Mutating a minibinder against a TetR-type protein

The target is an HTH tetR-type domain-containing protein from Nocardiaceae. Its sequence: MSAAARGESAGNGGREKAGPDPKLTRAAIVDTAIGLADEAGVEALSMRRIADRMGVGAMSLYRHVPNKDALLAEMTDEVARRNPYPVPEPDWTWRDRVRVAADIDWRLYQQHPWVLFTFAVPRYNFGPHSLVCLAWLVEGFAELTDDPREATRMSLAVWSYIAGIALQQVSAAMLAKREGEHEDTSAFDALLEGTPRWPTPAGLAPLAGTGRGDLLDPVQLLRTGLTALCDGFAANR

The starting design is a 72-residue minibinder: MYLENIIDELLFEVYLLLKDIFDPEEEDEVAVVFDSIFDMIYSIEDLEEAIEILKIIVEILKPLAEEKRRSR

Predicted starting complex, target first:
């Protein structure tokens, strides 16, 4: 009866241990996948690389993770879980909430650039922790409107602006790293420094040779744009 | 890589089919078979060839899984 009396373990593919690995959990798999995505992007994420990093058999991994889309969704919501918006201070206004959310999300995108792409795909976004973050912003915008759709639209506009600025900076950093050469000067920088690479359109002529200043500083672009957006929200009471 | 994503999706389908073919008590046997398929597929340098072989494996497993479900 008991052929299993020998306790035959799974095969010996070199990664498999006798019996279940007591440290292999879905949470550990997600954490490892986040680390791999941080190193090489989600395009390079594979079940093989996760199994190799964890030193486990492939079957053990697939048993915990139903498919790659589910893994991406869990990675995305785990990043949101790690970066919650705080309990508001009693004297915070909706503008303070926007500023705090921007600071937190900006750091989140610097740590996990790949999230810029997964937050943009609905089947990976809006897990429980992302919805809590959305509700937190919506609660702030209730100061401006009784319409929950309008409060949600304002919240999504804020998120979209933050992501848009973050994407510009993340994309530039990724290109500089890949090329190995220092491309710290764009054609627009050259125009501002007075050495344009192309004919200057008439509308930009006043900028030629005036210097870079902080015009292209992404933190300044983030602050200036969010201030203008929020001023627009307030004006539409 | 795009081709590795296709391989991972097909391997997950193989995993599900093997679970249907084997009894719940045979999880160790499923792991031996799955890990062998996994290692063999990822040993193939030509990823398009690996995909074609994996598609064949899926097509072999499908009727076995269907027959097992109906015999329950």
């Amino acid at each position: 009866m008991s052929a299993a009396a020998r306790g035959e373990s799974a095969g010996n593919g070199g990664r498999e241990k006798a019996g279940p690995d007591p440290k292999l959990t879905r949470a550990a798999i997600v954490d490892t996948a986040i680390g791999l995505a941080d190193e090489a992007g989600v395009e390079a994420l594979s079940m093989r690389r996760i199994a190799d990093r964890m030193g486990v058999g492939a079957m053990s991994l697939y048993r915990h993770v139903p498919n790659k889309d589910a893994l991406l969704a869990e990675m995305t919501d785990e990043v949101a879980r790690r970066n919650p918006y705080p309990v508001p201070e009693p004297d915070w206004t909706w503008r303070d909430r926007v500023r705090v959310a921007a600071d937190i999300d900006w750091r989140l995108y610097q740590q996990h650039p790949w999230v810029l792409f997964t937050f943009a795909v609905p089947r990976y976004n809006f897990g429980p922790h992302s919805l809590v973050c959305l509700a937190w912003l919506v609660e702030g915008f209730a100061e401006l409107t009784d319409d929950p759709r309008e409060a949600t639209r304002m919240s999504l506009a804020v998120w979209s602006y933050i992501a848009g600025i973050a994407l510009q900076q993340v994309s530039a950093a990724m290109l500089a790293k890949r090329e190995g050469e220092h491309e710290d000067t764009s054609a627009f920088d050259a125009l501002l420094e007075g050495t344009p690479r192309w004919p200057t359109p008439a509308g930009l002529a006043p900028l030629a040779g005036t210097g870079r200043g902080d015009l292209l500083d992404p933190v300044q672009l983030l602050r200036t744009g969010l201030t203008a957006l929020c001023d627009g929200f307030a004006a539409n009471r | 890589m795009y081709l590795e994503n296709i391989i991972d999706e097909l391997l997950f389908e193989v995993y599900l089919l093997l679970k249907d073919i084997f009894d719940p008590e045979e999880e160790d046997e499923v792991a031996v078979v799955f890990d062998s398929i996994f290692d063999m597929i990822y040993s193939i340098e030509d990823l398009e060839e690996a995909i074609e072989i994996l598609k064949i494996i899926v097509e072999i497993l499908k009727p076995l899984a269907e027959e097992k479900r109906r015999s329950r």

The site runs from Glu43 to Lys68 of the target. It offers Met47, Ala58, Met59 and Tyr62 for nonpolar packing, alongside positively charged Arg48, Arg63 and Lys68. The binder meets it with two helices, the first presenting Asp8, Leu11, Phe12 and Tyr15, the second Phe34, Asp35, Phe38 and Tyr42. Every structure and every effect on binding described here comes from computation, not experiment.

1. If Asp35Glu is adopted, is it worth keeping? Result: Not especially; predicted binding barely changes. Asp35, in the binder's second helix, hydrogen-bonds to the backbone of target Ala58 and Met59. Glutamate keeps the charge and those bonds, and its added packing against target Gly57 and Ala58 brings no clear benefit. The starting design stays.

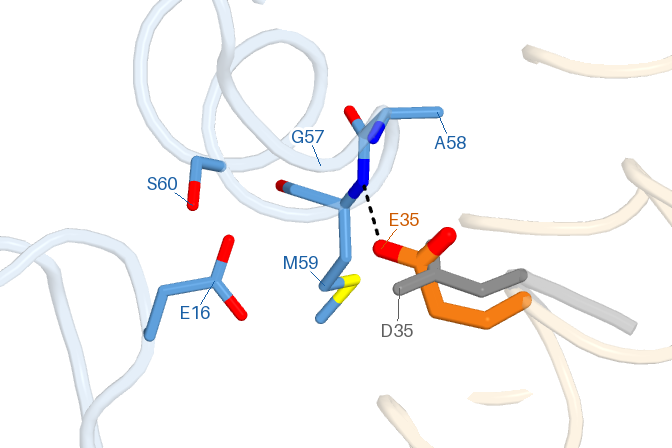
Asp35Glu near target Gly57, Ala58 and Met59, with the old side chain gray, the new one orange and target residues blue. Throughout, dashed lines are the polar contacts of just the one model drawn; the text counts only contacts that most of the models share.

2. What happens to affinity when Met1Ser, Leu11Met and Tyr42Ser are introduced together? Result: Predicted affinity rises. The binder's first residue loses its backbone hydrogen bond to target Glu43, Met11 rests on target Tyr62 as leucine did, and Ser42 only grazes target Arg48, which the tyrosine residue held by packing and a backbone bond. The binder also shifts, so that its Asp8 trades packing against target Met47 for Tyr62, Asn67 and a bond to the Lys68 backbone. No single mutation can take the credit, and all three enter the best design so far.

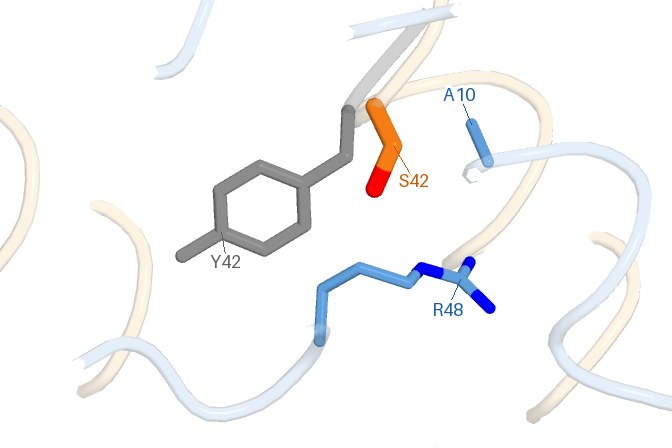
Tyr42Ser near target Arg48, with the old binder laid onto the new pose.

3. Would a mutant with Phe34Met, Asp35Val and Glu45Asn hurt the binder's grip? Result: Yes, it is predicted to weaken binding greatly. Binder Phe34 lies against target Ala58, Met59 and Tyr62, Asp35 bonds to the backbone there, and Glu45, in a loop, has no lasting contact. The mutant cannot be placed reliably on the target. Losing both the ring and the hydrogen-bonding side chain is a plausible cause, but their effects cannot be separated.

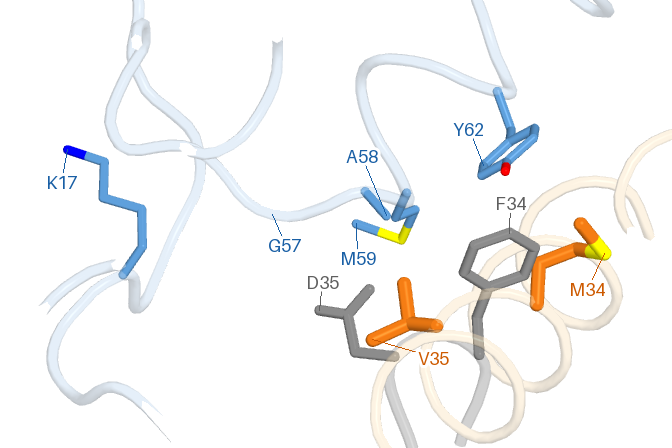
Phe34Met and Asp35Val near target Gly57, Ala58, Met59 and Tyr62.

4. How, does Phe38Gln change binding? Result: It sharply erodes predicted binding. Phe38, in the binder's second helix, sits against target Arg48, Ala58 and Tyr62. With glutamine, no dependable bound structure emerges, probably because a flexible polar amide cannot replace a broad nonpolar face.

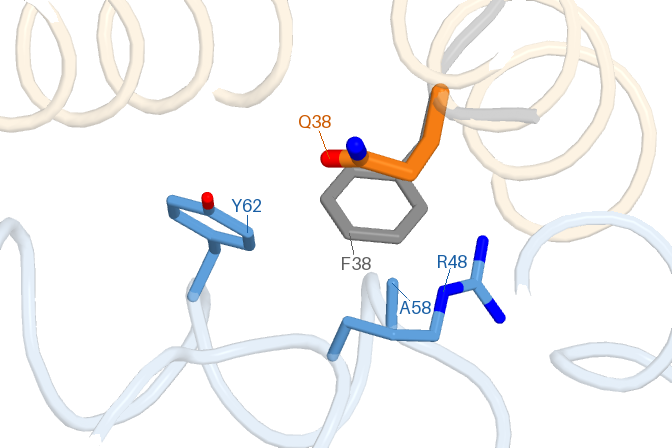
Phe38Gln near target Arg48, Ala58 and Tyr62, with the mutant laid onto the earlier design's pose.

5. Would Tyr2Phe, Phe38Asp and Ser42Ala be worth keeping as a set? Result: No, predicted binding declines. Binder Tyr2 has no steady partner and Ser42 only brushes target Arg48, so Phe38 has the most contact to lose. A charge replacing that ring is the natural suspect, though the mutant's placement is uncertain and this set alone cannot assign blame.

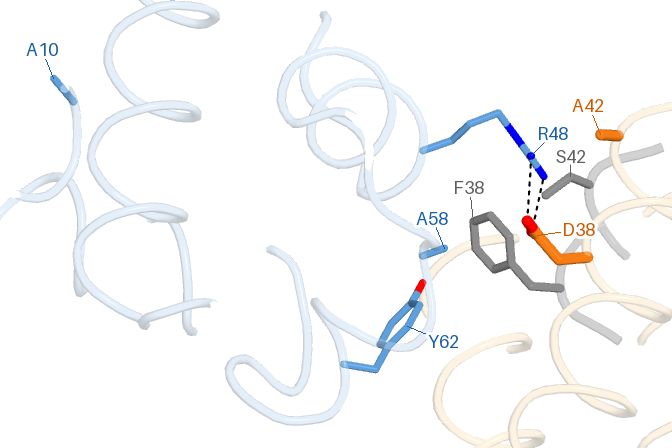
Phe38Asp and Ser42Ala near target Arg48, Ala58 and Tyr62.

6. What happens to affinity with Asp28Gly? Result: Computed affinity holds about steady. Neither residue at this second-helix position keeps contact with the target. The binder shifts and its Ser42 settles against target Arg48, to no evident advantage, and the mutation is not carried forward.

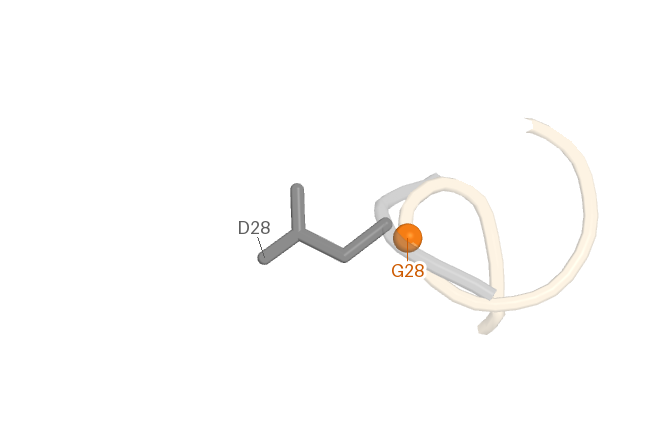
Asp28Gly, with no target residue close enough to be drawn.

7. Would Phe38Asp alone hurt the binder's grip? Result: Yes, modelled binding is far weaker. The ring that lay against target Arg48, Ala58 and Tyr62 is gone, and no trustworthy arrangement is found. An acid might seem a good partner for that arginine, but this spot appears to need nonpolar surface more than an opposite charge.

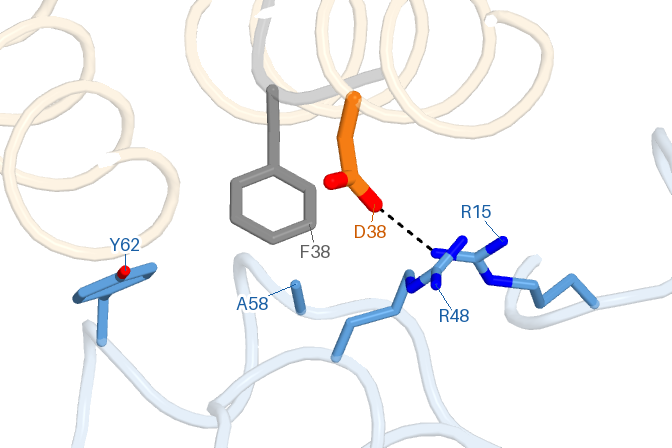
Phe38Asp near target Arg15, Arg48, Ala58 and Tyr62.

8. How does Phe38Ile change binding? Result: It erodes predicted binding severely. Isoleucine is hydrophobic, yet this mutant also lacks a reliable position on the target. Greasiness alone is apparently not enough: a shorter, branched side chain probably cannot span target Arg48, Ala58 and Tyr62 as the flat ring does. Phe38 stays.

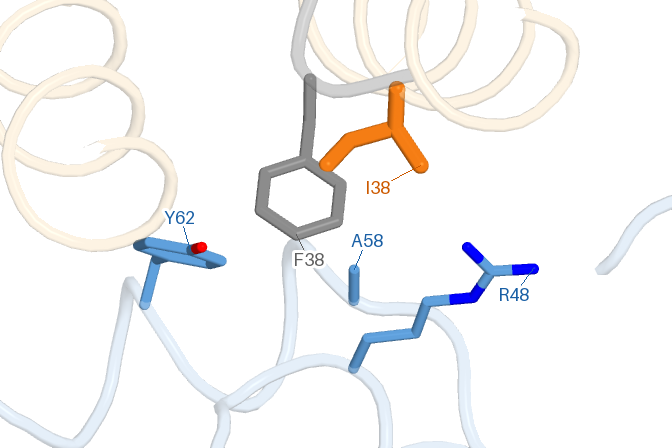
Phe38Ile near target Arg48, Ala58 and Tyr62.

9. If Phe12Lys is adopted, is it worth keeping? Result: No, binding is expected to decline. Phe12, in the binder's first helix, rests against target Tyr62 and Pro66. Lysine instead makes a hydrogen bond to the Tyr62 backbone, which seemingly does not repay the lost aromatic packing.

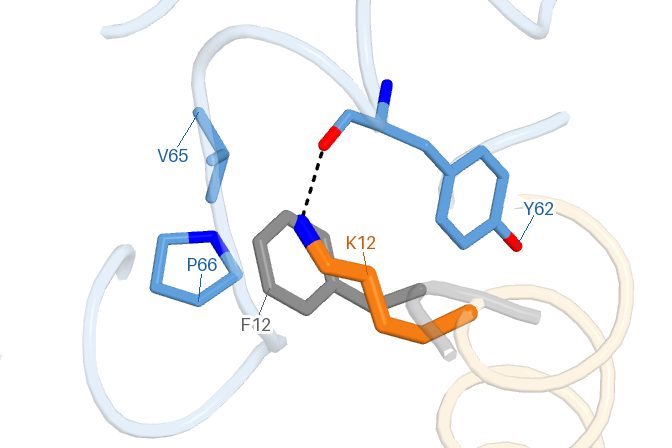
Phe12Lys near target Tyr62, Val65 and Pro66.

10. What happens to affinity when Asp35Ser is introduced? Result: Predicted affinity is about the same. Serine gives up aspartate's contacts with target Gly57, Ala58 and Met59, and the binder moves. Its Ser1 and Asn5 gain hydrogen bonds to target Glu43 and Lys68 respectively, its Glu4 forms a salt bridge with target Arg49, and its Asp8 lets go of target Tyr62 and Asn67. The gains may offset the losses, and the best design so far keeps Asp35.

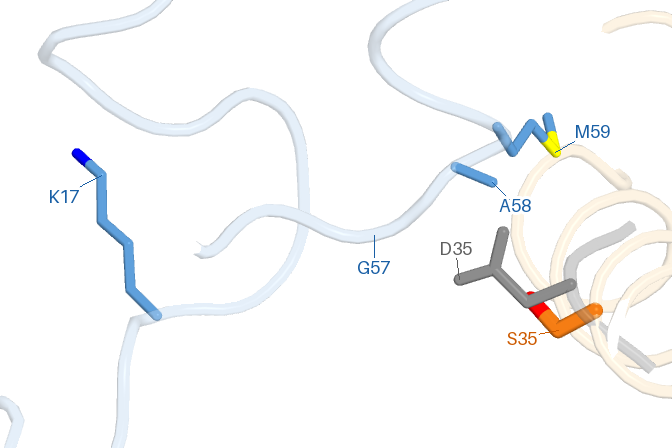
Asp35Ser near target Gly57, Ala58 and Met59.

11. Would the Asp35Leu mutant hurt the binder's grip? Result: Yes, predicted binding weakens greatly. Leucine's side chain cannot make aspartate's bonds to the backbone of target Ala58 and Met59, and no convincing complex forms. Since serine loses those bonds at little cost, the likelier problem is nonpolar bulk pressed against polar backbone.

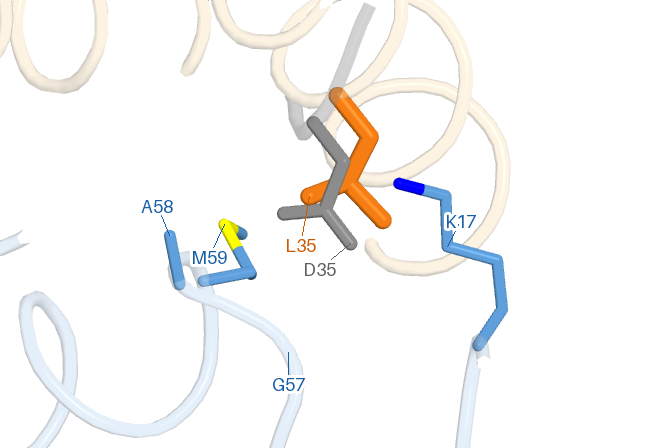
Asp35Leu near target Gly57, Ala58 and Met59.

12. How, briefly, does Glu4Asp change binding? Result: It boosts predicted binding. Glu4, in the binder's first helix, has no stable contact, whereas the shorter aspartate tucks against target Ser46. As the binder shifts, its Ser1, Asn5 and Asp8 gain hydrogen bonds to target Glu43, Lys68 and the Met47 backbone respectively, while Asp8 leaves target Tyr62 and Asn67. The shorter acid may let this end of the helix seat better. Asp4 joins the best design so far.

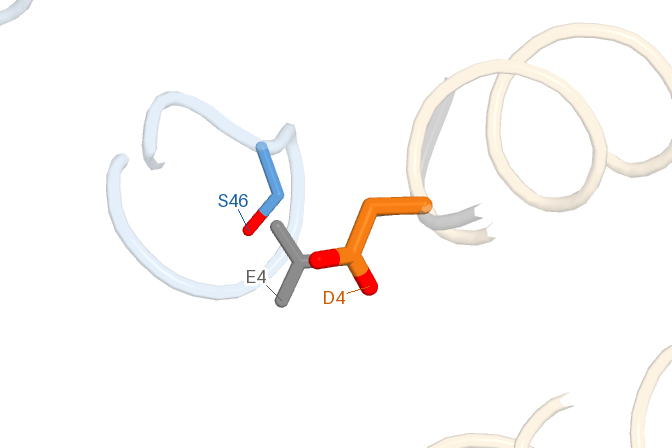
Glu4Asp near target Ser46, with the old binder laid onto the new pose.

13. Would Asp8Arg be worth keeping? Result: No, computed binding declines steeply. Binder Asp8 now nestles among target Ser46, Met47 and Lys68, bonding to the Met47 backbone and forming a salt bridge with Lys68. Arginine leaves the binder without a reliable placement, presumably because it brings a long, positive side chain into a snug spot beside a lysine.

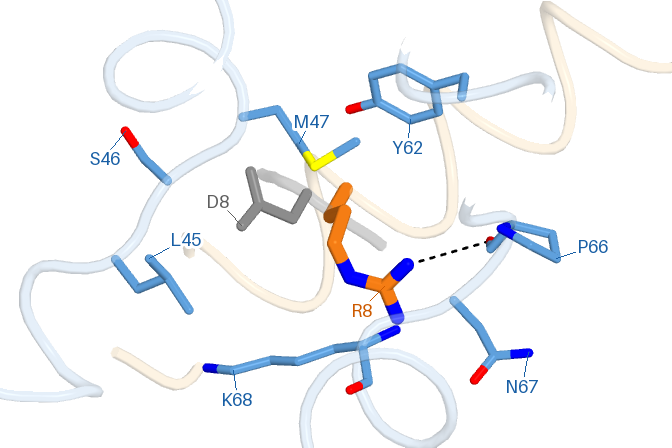
Asp8Arg near target Ser46, Met47, Tyr62 and Lys68.

14. What happens to affinity with Leu16Tyr? Result: Predicted affinity rises greatly. Leu16, in the binder's first helix, makes no lasting contact, while tyrosine hydrogen-bonds to the backbone of target Pro66. Its longer reach and polar tip probably anchor the helix to this target loop in a way leucine cannot. Tyr16 is carried forward.

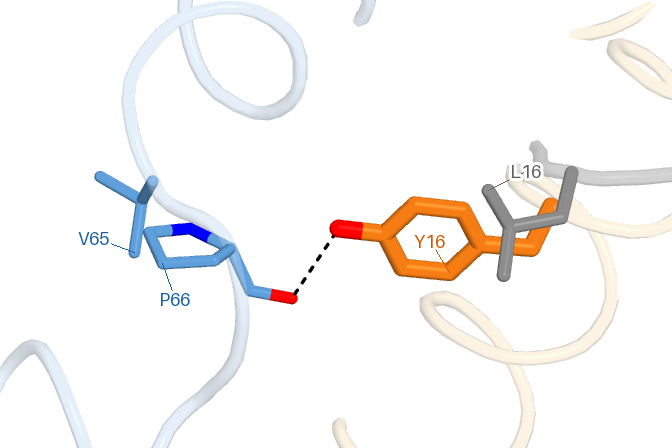
Leu16Tyr near target Val65 and Pro66.

15. Would Ala31Glu hurt the binder's grip? Result: No, binding is expected to hold about steady. Both residues at this second-helix position touch target Met59, and glutamate adds a salt bridge to target Arg63. That bridge may add little because binder Glu27 can already pair with the same arginine. Ala31 stays.

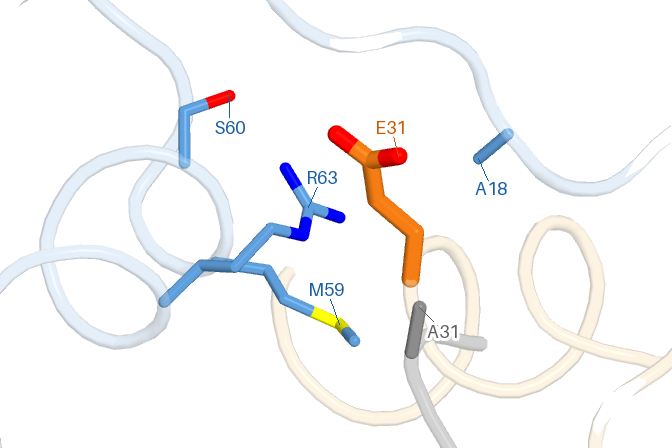
Ala31Glu near target Met59, Ser60 and Arg63.

16. How does Asp4Lys change binding? Result: It heavily erodes modelled binding. Binder Asp4 fits against target Ser46, whereas lysine brings a positive charge close to target Arg49. Repulsion, together with the lost fit, is the likely cause, and Asp4 stays.

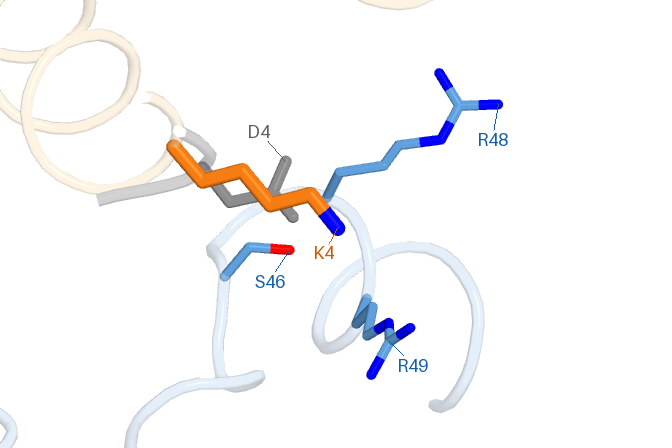
Asp4Lys near target Ser46, Arg48 and Arg49.

The best design overall is mutant 14, which carries Met1Ser, Glu4Asp, Leu11Met, Leu16Tyr and Tyr42Ser. It is predicted to bind far better than the start, with a confidently modelled interface. Its sequence: SYLDNIIDELMFEVYYLLKDIFDPEEEDEVAVVFDSIFDMISSIEDLEEAIEILKIIVEILKPLAEEKRRSR

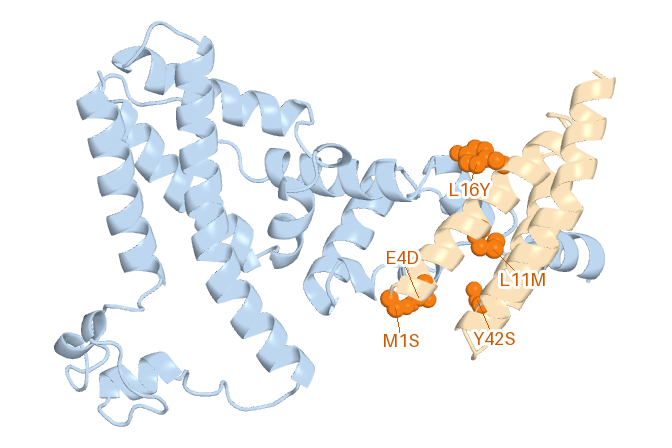
The whole final complex, with the target pale blue, the binder pale orange and the side chains that differ from the start as orange spheres.

So what does this target want from a binder? The predictions favor an aromatic core around target Tyr62, made of binder Phe12, Tyr15, Phe34 and Phe38. The evidence is strongest for Phe38, where glutamine, aspartate and isoleucine all fare far worse, and it also favors Phe12 over lysine. The case for Tyr15 and Phe34 rests mainly on their contacts.

Around that core, the predictions favor short acids at binder positions 4 and 8, facing the region of target Ser46 and Lys68, and a tyrosine at 16 that reaches the target's Pro66 backbone. Binder position 35 accepts aspartate, glutamate or serine, which suggests keeping it polar. The predictions argue against leucine at 35, positive side chains at 4, 8 or 12, and removing the ring at 38, and they give no clear reward for an extra salt bridge from position 31.